The target was a putative zinc ribbon domain-containing protein.

Target sequence: MEEKYCQSCAMPMGDTDEMYGSNLDGTKNEDYCKYCYMEGTFTSDISMEKMIEVCVPHMVSANSAMNEDEARKMMKEFFPTLKRWKIG

Starting nanobody, numbered sequentially along the chain: EVQLVESGGGLVQPGRSLTLSCAASGFTIGNVLMGWYRQAPGKQRELVAAIRLSLEKYADSVKGRFTISRDNAKNSIYLQMNSLRPEDTALYYCAAGRSYWTDKYDYWGQGTQVTVSS

Predicted structure:
């Protein structure tokens, strides 16, 4: 099965509930990780472009044959499909 | 159950072309890492081509001759092999990751034989 991704930072959520964020009522948020979303609100009010730049070095370090330009290109393609960043 | 099924291999003369297909079942390929690997007798398995999102990568030995593509409607990837050479002879494997995030492959097909000989 495909991994689930945080709909804000695009990081994999993993196989357990430990990485998931929380709704205002304390229940698990199905869309966002705990670093991006806590108690019903985003933990940081940054732009999509800034979030991509934060994530680029992490993607590069997770891959043996990828540079920052390739990572940035893929993230610019993927992030607009995520719920936090969608237009509409 | 995840399955990757390759087809399209065969015996061809040098200079000719083949198209390999890999049909995925048990998951939707979407934008995840997909790749073609090959292994010749007595050699290590090597990457031929990979695709994730719109990023394509190729081994130097096949650049300009081979093209990887993805058809999400058919849940399949393809390898177009042009200007085939005897050194392209190998068992060709389809491989898939769980995501676009890393270059880790989690699933492998059984392979399809390509033999390039006079």

All structures and effects on binding were computed rather than measured.

## Variant 1: I29R and L53Y

With I29R in CDR1 and L53Y in CDR2, predicted binding was weaker than for the starting design. Y53 covered the same target residues as leucine: M74, E77 and F78. R29 added a backbone hydrogen bond to target E2, but CDR3 lost its hold on target Y5 and D15, which may have outweighed the gain.

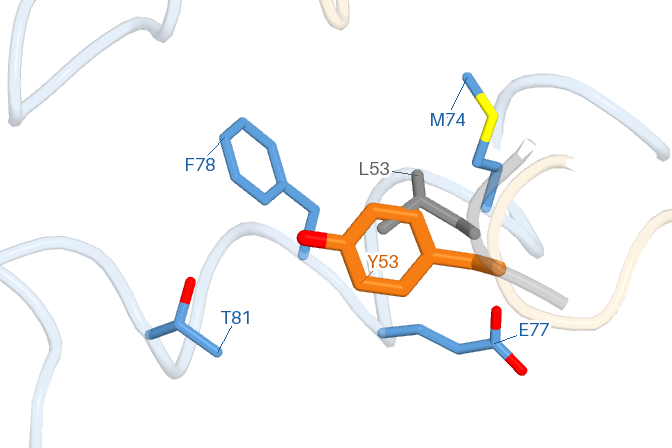
L53Y beside target M74, E77, F78 and T81, with the old side chain gray, the new one orange and target residues blue. Here and below, any dashes link polar atoms that lie close in one sampled model; the text follows the consensus of the predictions, so the two can differ.

## Variant 2: S99N and W101Y

The CDR3 substitutions S99N and W101Y improved predicted binding over the start and became the current lead. Like tryptophan, Y101 lay against target M11, M59 and M75, but it also hydrogen-bonded to the backbone of target C9. Tyrosine may suit a greasy site that offers a polar partner. N99 also shifted from target Y5 to P12, so neither substitution could take sole credit.

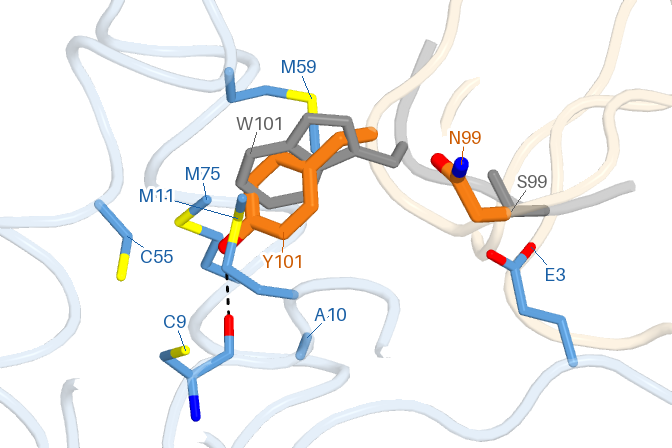
W101Y and S99N with target E3, C9, M11, M59 and M75.

## Variant 3: N31W and L55D

Computed binding went down sharply with N31W in CDR1 and L55D in CDR2. In the current lead, N31 touched target F78 and L55 touched target E70. The variant could not be placed reliably, leaving its contacts unknown, though aspartate near E70 would be expected to cause repulsion.

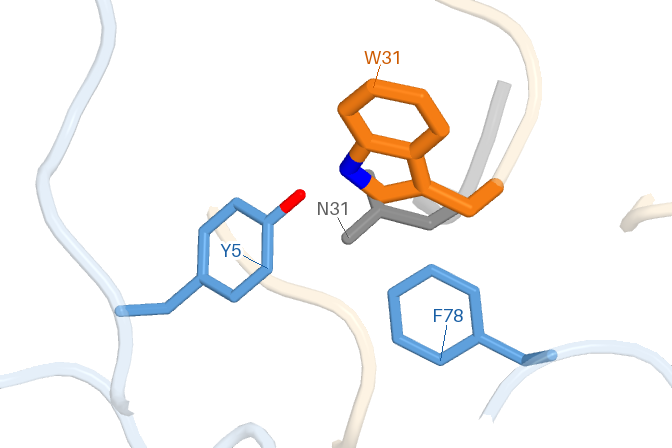
N31W with target Y5 and F78.

## Variant 4: F27H and Y101R

F27H in CDR1 with Y101R ranked far lower than the current lead. Binder position 27 only grazed the target either way. R101 still reached target M59 but gave up A10, M11, M75 and the bond to C9, suggesting that a charged side chain suited this largely nonpolar site poorly.

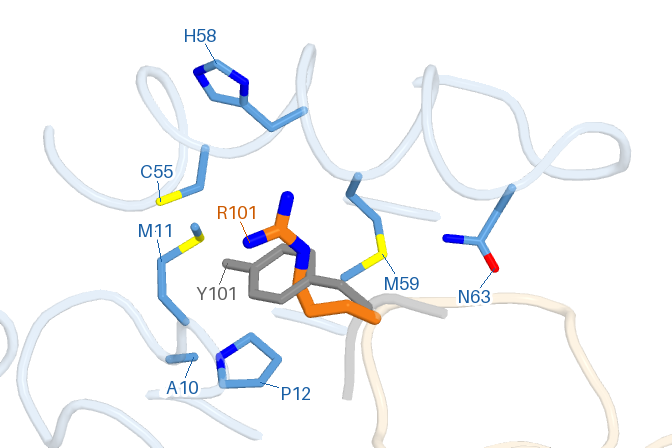
Y101R with target A10, M11, P12, M59 and N63.

## Variant 5: G26K and L53W

G26K in CDR1 and L53W greatly reduced predicted binding. Binder position 26 stayed at the fringe. W53 reached target T81 but left M74, and neighbouring binder S54 lost its backbone hydrogen bond to target E77. The bulky ring may have displaced CDR2.

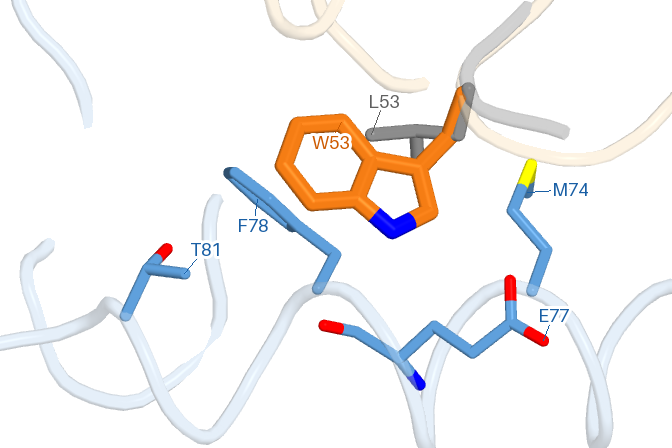
L53W with target M74, E77, F78 and T81.

## Variant 6: Y100G and Y101F

Predicted binding was far weaker with Y100G and Y101F in CDR3. Y100 had rested against target A10, M59, M74, M75 and F78. No dependable model of the new complex emerged, but glycine removed that ring, and phenylalanine removed the hydroxyl able to bond to target C9.

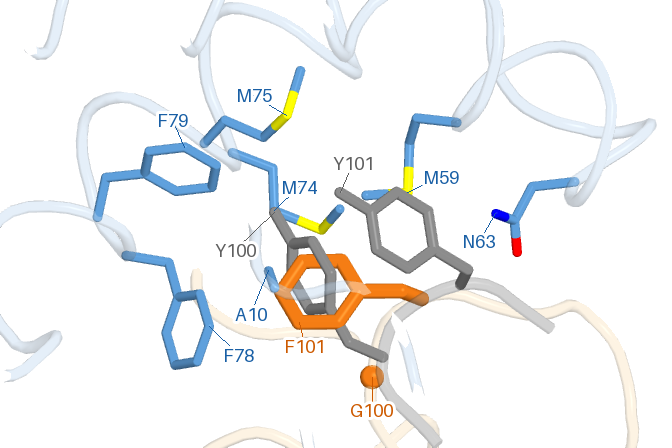
Y101F and Y100G with target A10, M59, M74, M75 and F78.

## Variant 7: N99L and Y100L

The pair N99L and Y100L ranked lower than the current lead. L100 kept target M59 and F78 but lost A10, M74 and M75, so leucine probably filled the site less well than a ring. L99 moved from target P12 to F78, and binder T28 lost its hydrogen bonding to target E2.

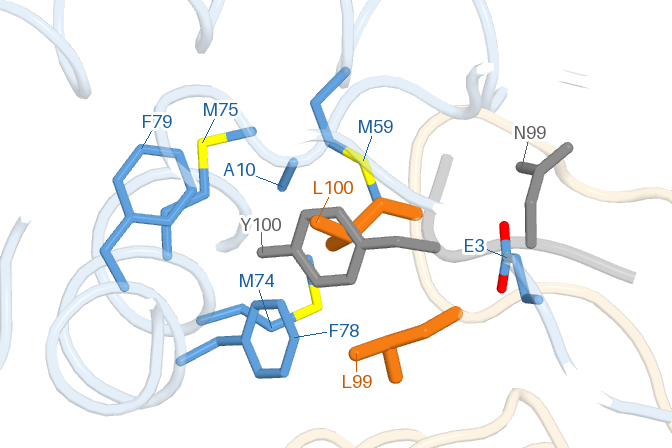
Y100L and N99L with target A10, M59, M74, M75 and F78.

## Variant 8: Y100F and K104E

Computed binding went up with Y100F and K104E in CDR3, and both joined the current lead. F100 stayed against target A10, M59, M75 and F78, and shedding the hydroxyl may have made the ring easier to bury. Binder position 104 had no lasting contact before or after, although its charge reversal could have contributed.

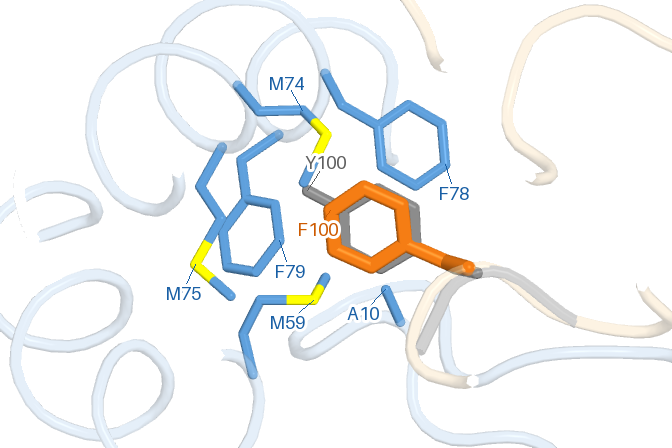
Y100F with target A10, M59, M75 and F78.

## Variant 9: N31I and F100Y

N31I together with the reversal F100Y made predicted binding much weaker. I31 still touched target Y5 and F78 but lacked asparagine's hydrogen bond to Y5. Y100 added contact with target M74, yet returned a hydroxyl to nonpolar surroundings. Either change may have been costly.

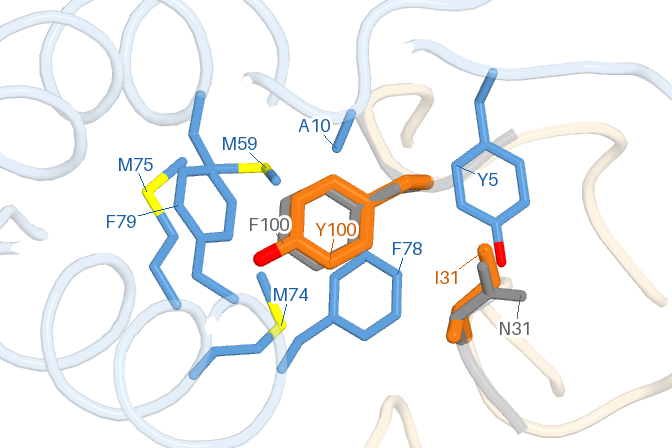
F100Y and N31I with target Y5, M59, M74, M75 and F78.

## Variant 10: Y101F and T102A

With Y101F and T102A in CDR3, the design ranked far lower. F101 preserved the ring's nonpolar contacts but lost the hydrogen bond to target C9, pointing to a role for the hydroxyl. Binder position 102 only brushed target N63 in both forms, though alanine might have altered the loop's shape.

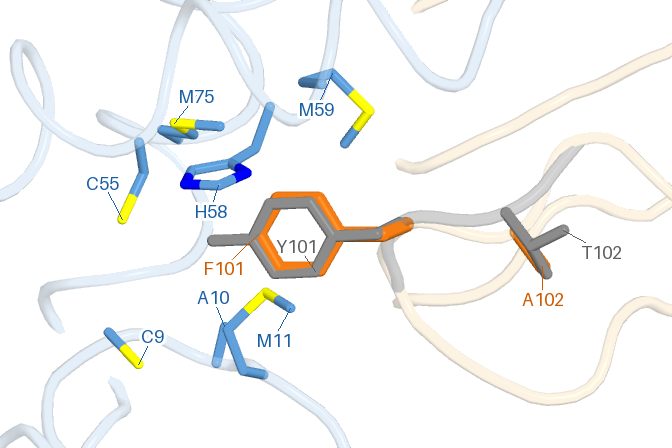
Y101F and T102A with target C9, A10, M11, M59 and M75.

## Variant 11: N31R and F100V

Computed binding fell steeply with N31R and F100V. R31 gained a hydrogen bond to target T81, but V100 left the target's A10, M59, M75 and F78 for Y5, and binder Y101 lost its bond to target C9. New polar contacts apparently could not make up for the vacated hydrophobic site.

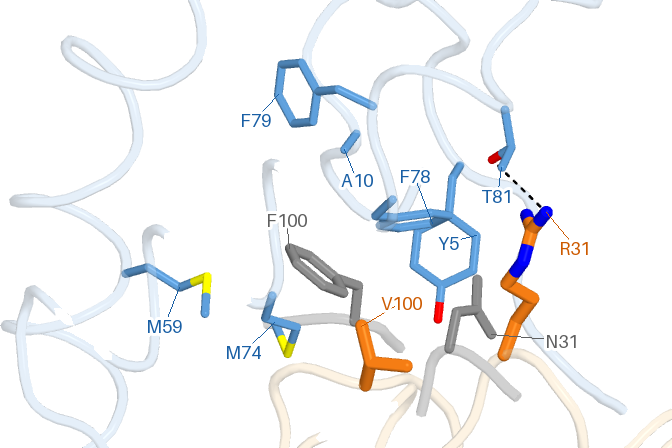
F100V and N31R with target Y5, A10, M59, F78 and T81.

## Variant 12: L53P and R98K

L53P with R98K in CDR3 was expected to hurt binding badly. P53 lost target F78, and binder S54 lost its backbone bond to target E77, perhaps because proline constrained the loop. K98 kept arginine's positive charge but not its salt bridge to target E3.

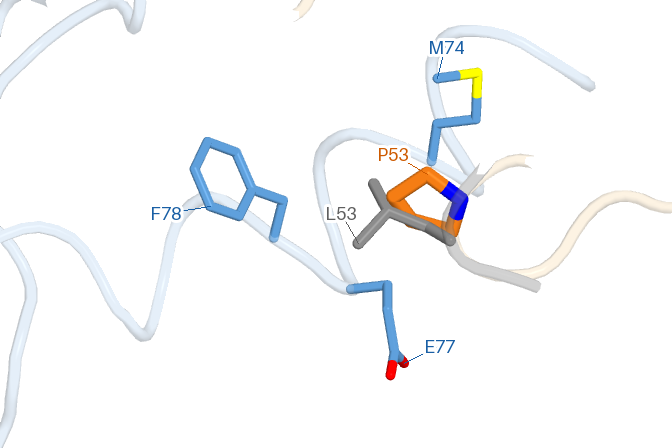
L53P with target M74, E77 and F78.

## Variant 13: K57Q and F100M

Predicted binding was greatly reduced by K57Q in CDR2 and F100M. K57 had formed a salt bridge with target E70 and a hydrogen bond to the backbone of target A65, and neutral glutamine kept neither. M100 remained in the hydrophobic site, though a flexible chain may have filled it less snugly than a ring.

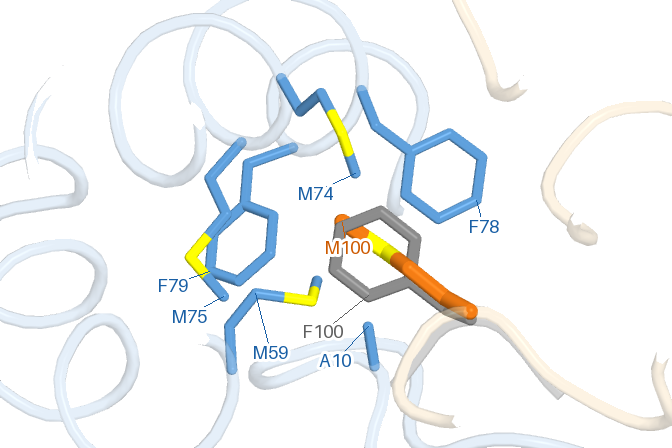
F100M with target A10, M59, M74, M75 and F78.

## Variant 14: R52H and L53F

The CDR2 pair R52H and L53F ranked far below the current lead. The shorter H52 stayed against target M74 but lost arginine's hydrogen bond to target N63. F53 met the same target residues as leucine, so its extra bulk brought no new partner.

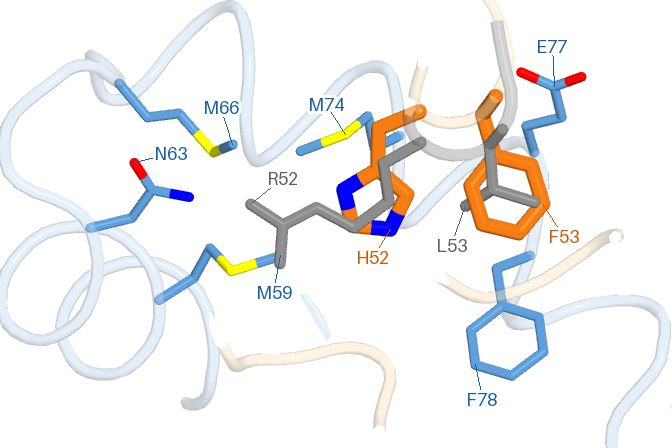
L53F and R52H with target N63, M74, E77 and F78.

## Variant 15: T28S and Y101F

T28S in CDR1 and Y101F weakened predicted binding. S28 retained the backbone hydrogen bond to target E2, whereas F101 again lacked the bond to target C9, and binder F100 slipped away from target A10. Another decline with a different partner substitution strengthened the case for the hydroxyl.

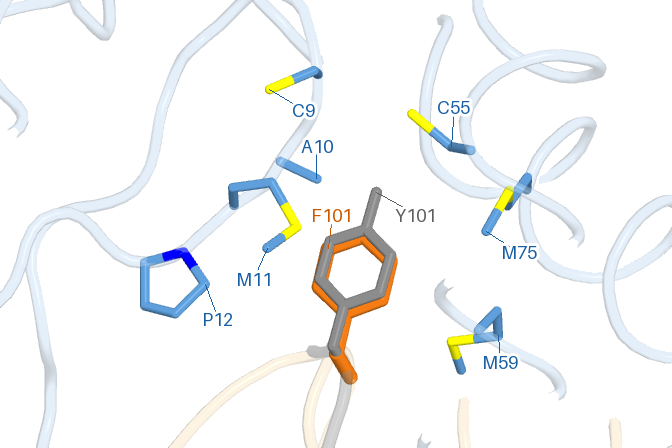
Y101F with target C9, A10, M11, M59 and M75.

## Variant 16: S54A and Y101L

Computed binding dropped a long way with S54A in CDR2 and Y101L. No trustworthy arrangement was found for this complex. Both substitutions removed hydroxyls, and the side-chain bonds from S54 to target E77 and from Y101 to target C9 were plausibly missed.

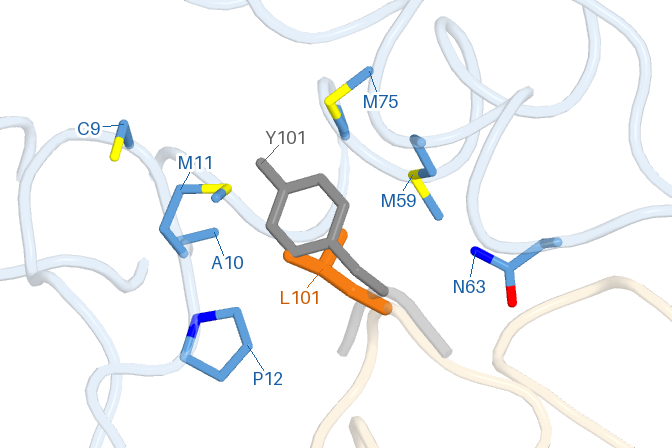
Y101L with target C9, M11, M59, N63 and M75.

## Variant 17: G30S and L55I

Predicted binding was stronger with G30S in CDR1 and L55I, and both were carried into the current lead. I55 kept leucine's contacts with target E70 and M74 and added K73, so its different branching may have fitted that helix better. Binder R52 also reached target M59. Like glycine, S30 made no persistent contact, but an indirect effect remained possible.

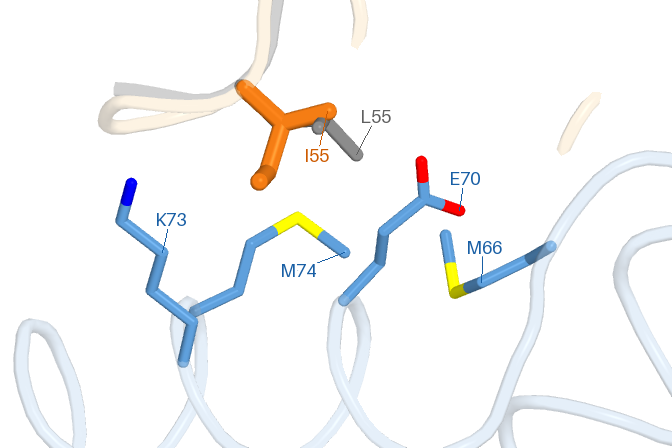
L55I with target M66, E70, K73 and M74.

## Variant 18: L53M and D103L

L53M with D103L in CDR3 reduced predicted binding. M53 matched leucine's contacts. L103 gave up aspartate's contact with target N63 and its hydrogen bond to the backbone of target S64, while binder R52 and Y101 lost their bonds to N63. Disruption of this polar network seemed the likelier cause.

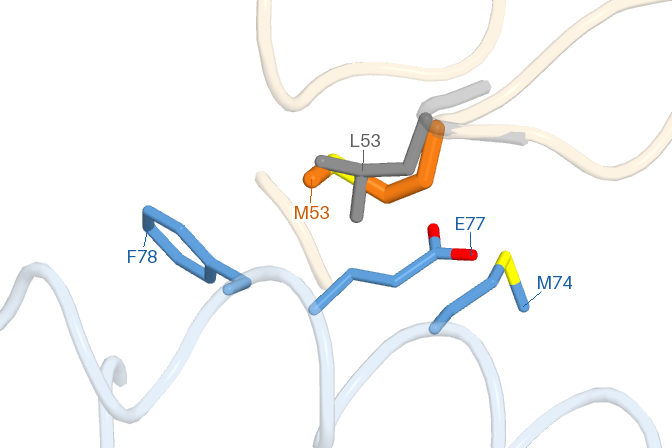
L53M with target M74, E77 and F78.

## Variant 19: I55L and F100M

The reversal I55L combined with F100M ranked far lower. L55 lost target K73, and binder N31 lost its hydrogen bond to target Y5. M100 touched the same target residues as F100 in the current lead, so the contacts did not fully explain so large a drop.

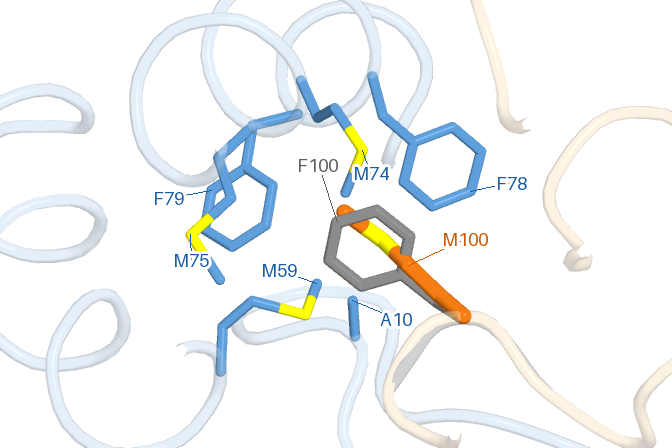
F100M with target M59, M74, M75 and F78.

## The final design and what the predictions favored

Variant 17 was the best overall and ranked far higher than the start, carrying G30S, L55I, S99N, Y100F, W101Y and K104E.

Final sequence: EVQLVESGGGLVQPGRSLTLSCAASGFTISNVLMGWYRQAPGKQRELVAAIRLSIEKYADSVKGRFTISRDNAKNSIYLQMNSLRPEDTALYYCAAGRNFYTDEYDYWGQGTQVTVSS

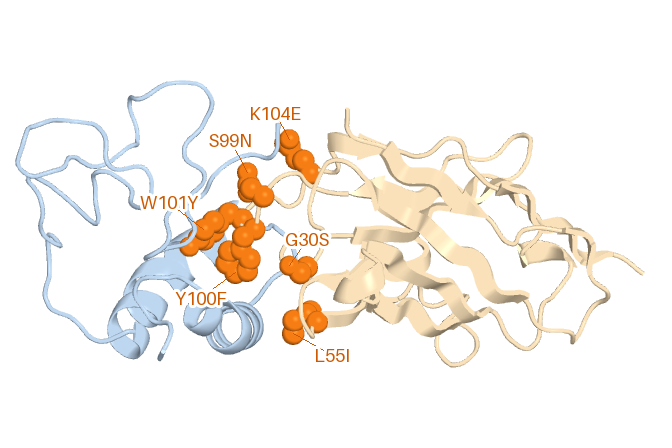
The final complex, with the target pale blue, the binder pale orange and side chains that differ from the start as orange spheres.

The final interface was modelled with confidence, but substitutions always came in pairs, so preferences at single positions remained inferences. In CDR3, the predictions favored adjacent aromatic rings: phenylalanine at 100 against target M59, M74, M75 and F78, and tyrosine at 101, combining nonpolar contact with a bond to the backbone of target C9.

In CDR2, they favored medium-sized aliphatic side chains, L53 and I55, along the target helix from E70 to F78. Polar side chains completed the interface, pairing binder N31 with target Y5, R52 with target N63, S54 with target E77, K57 with target E70 and D103 with target S64.

The predictions disfavored designs that lost the ring at binder position 100 or the hydroxyl at 101, put an aromatic residue or proline at 53, introduced aspartate at 55 or arginine at 101, or removed those polar partners.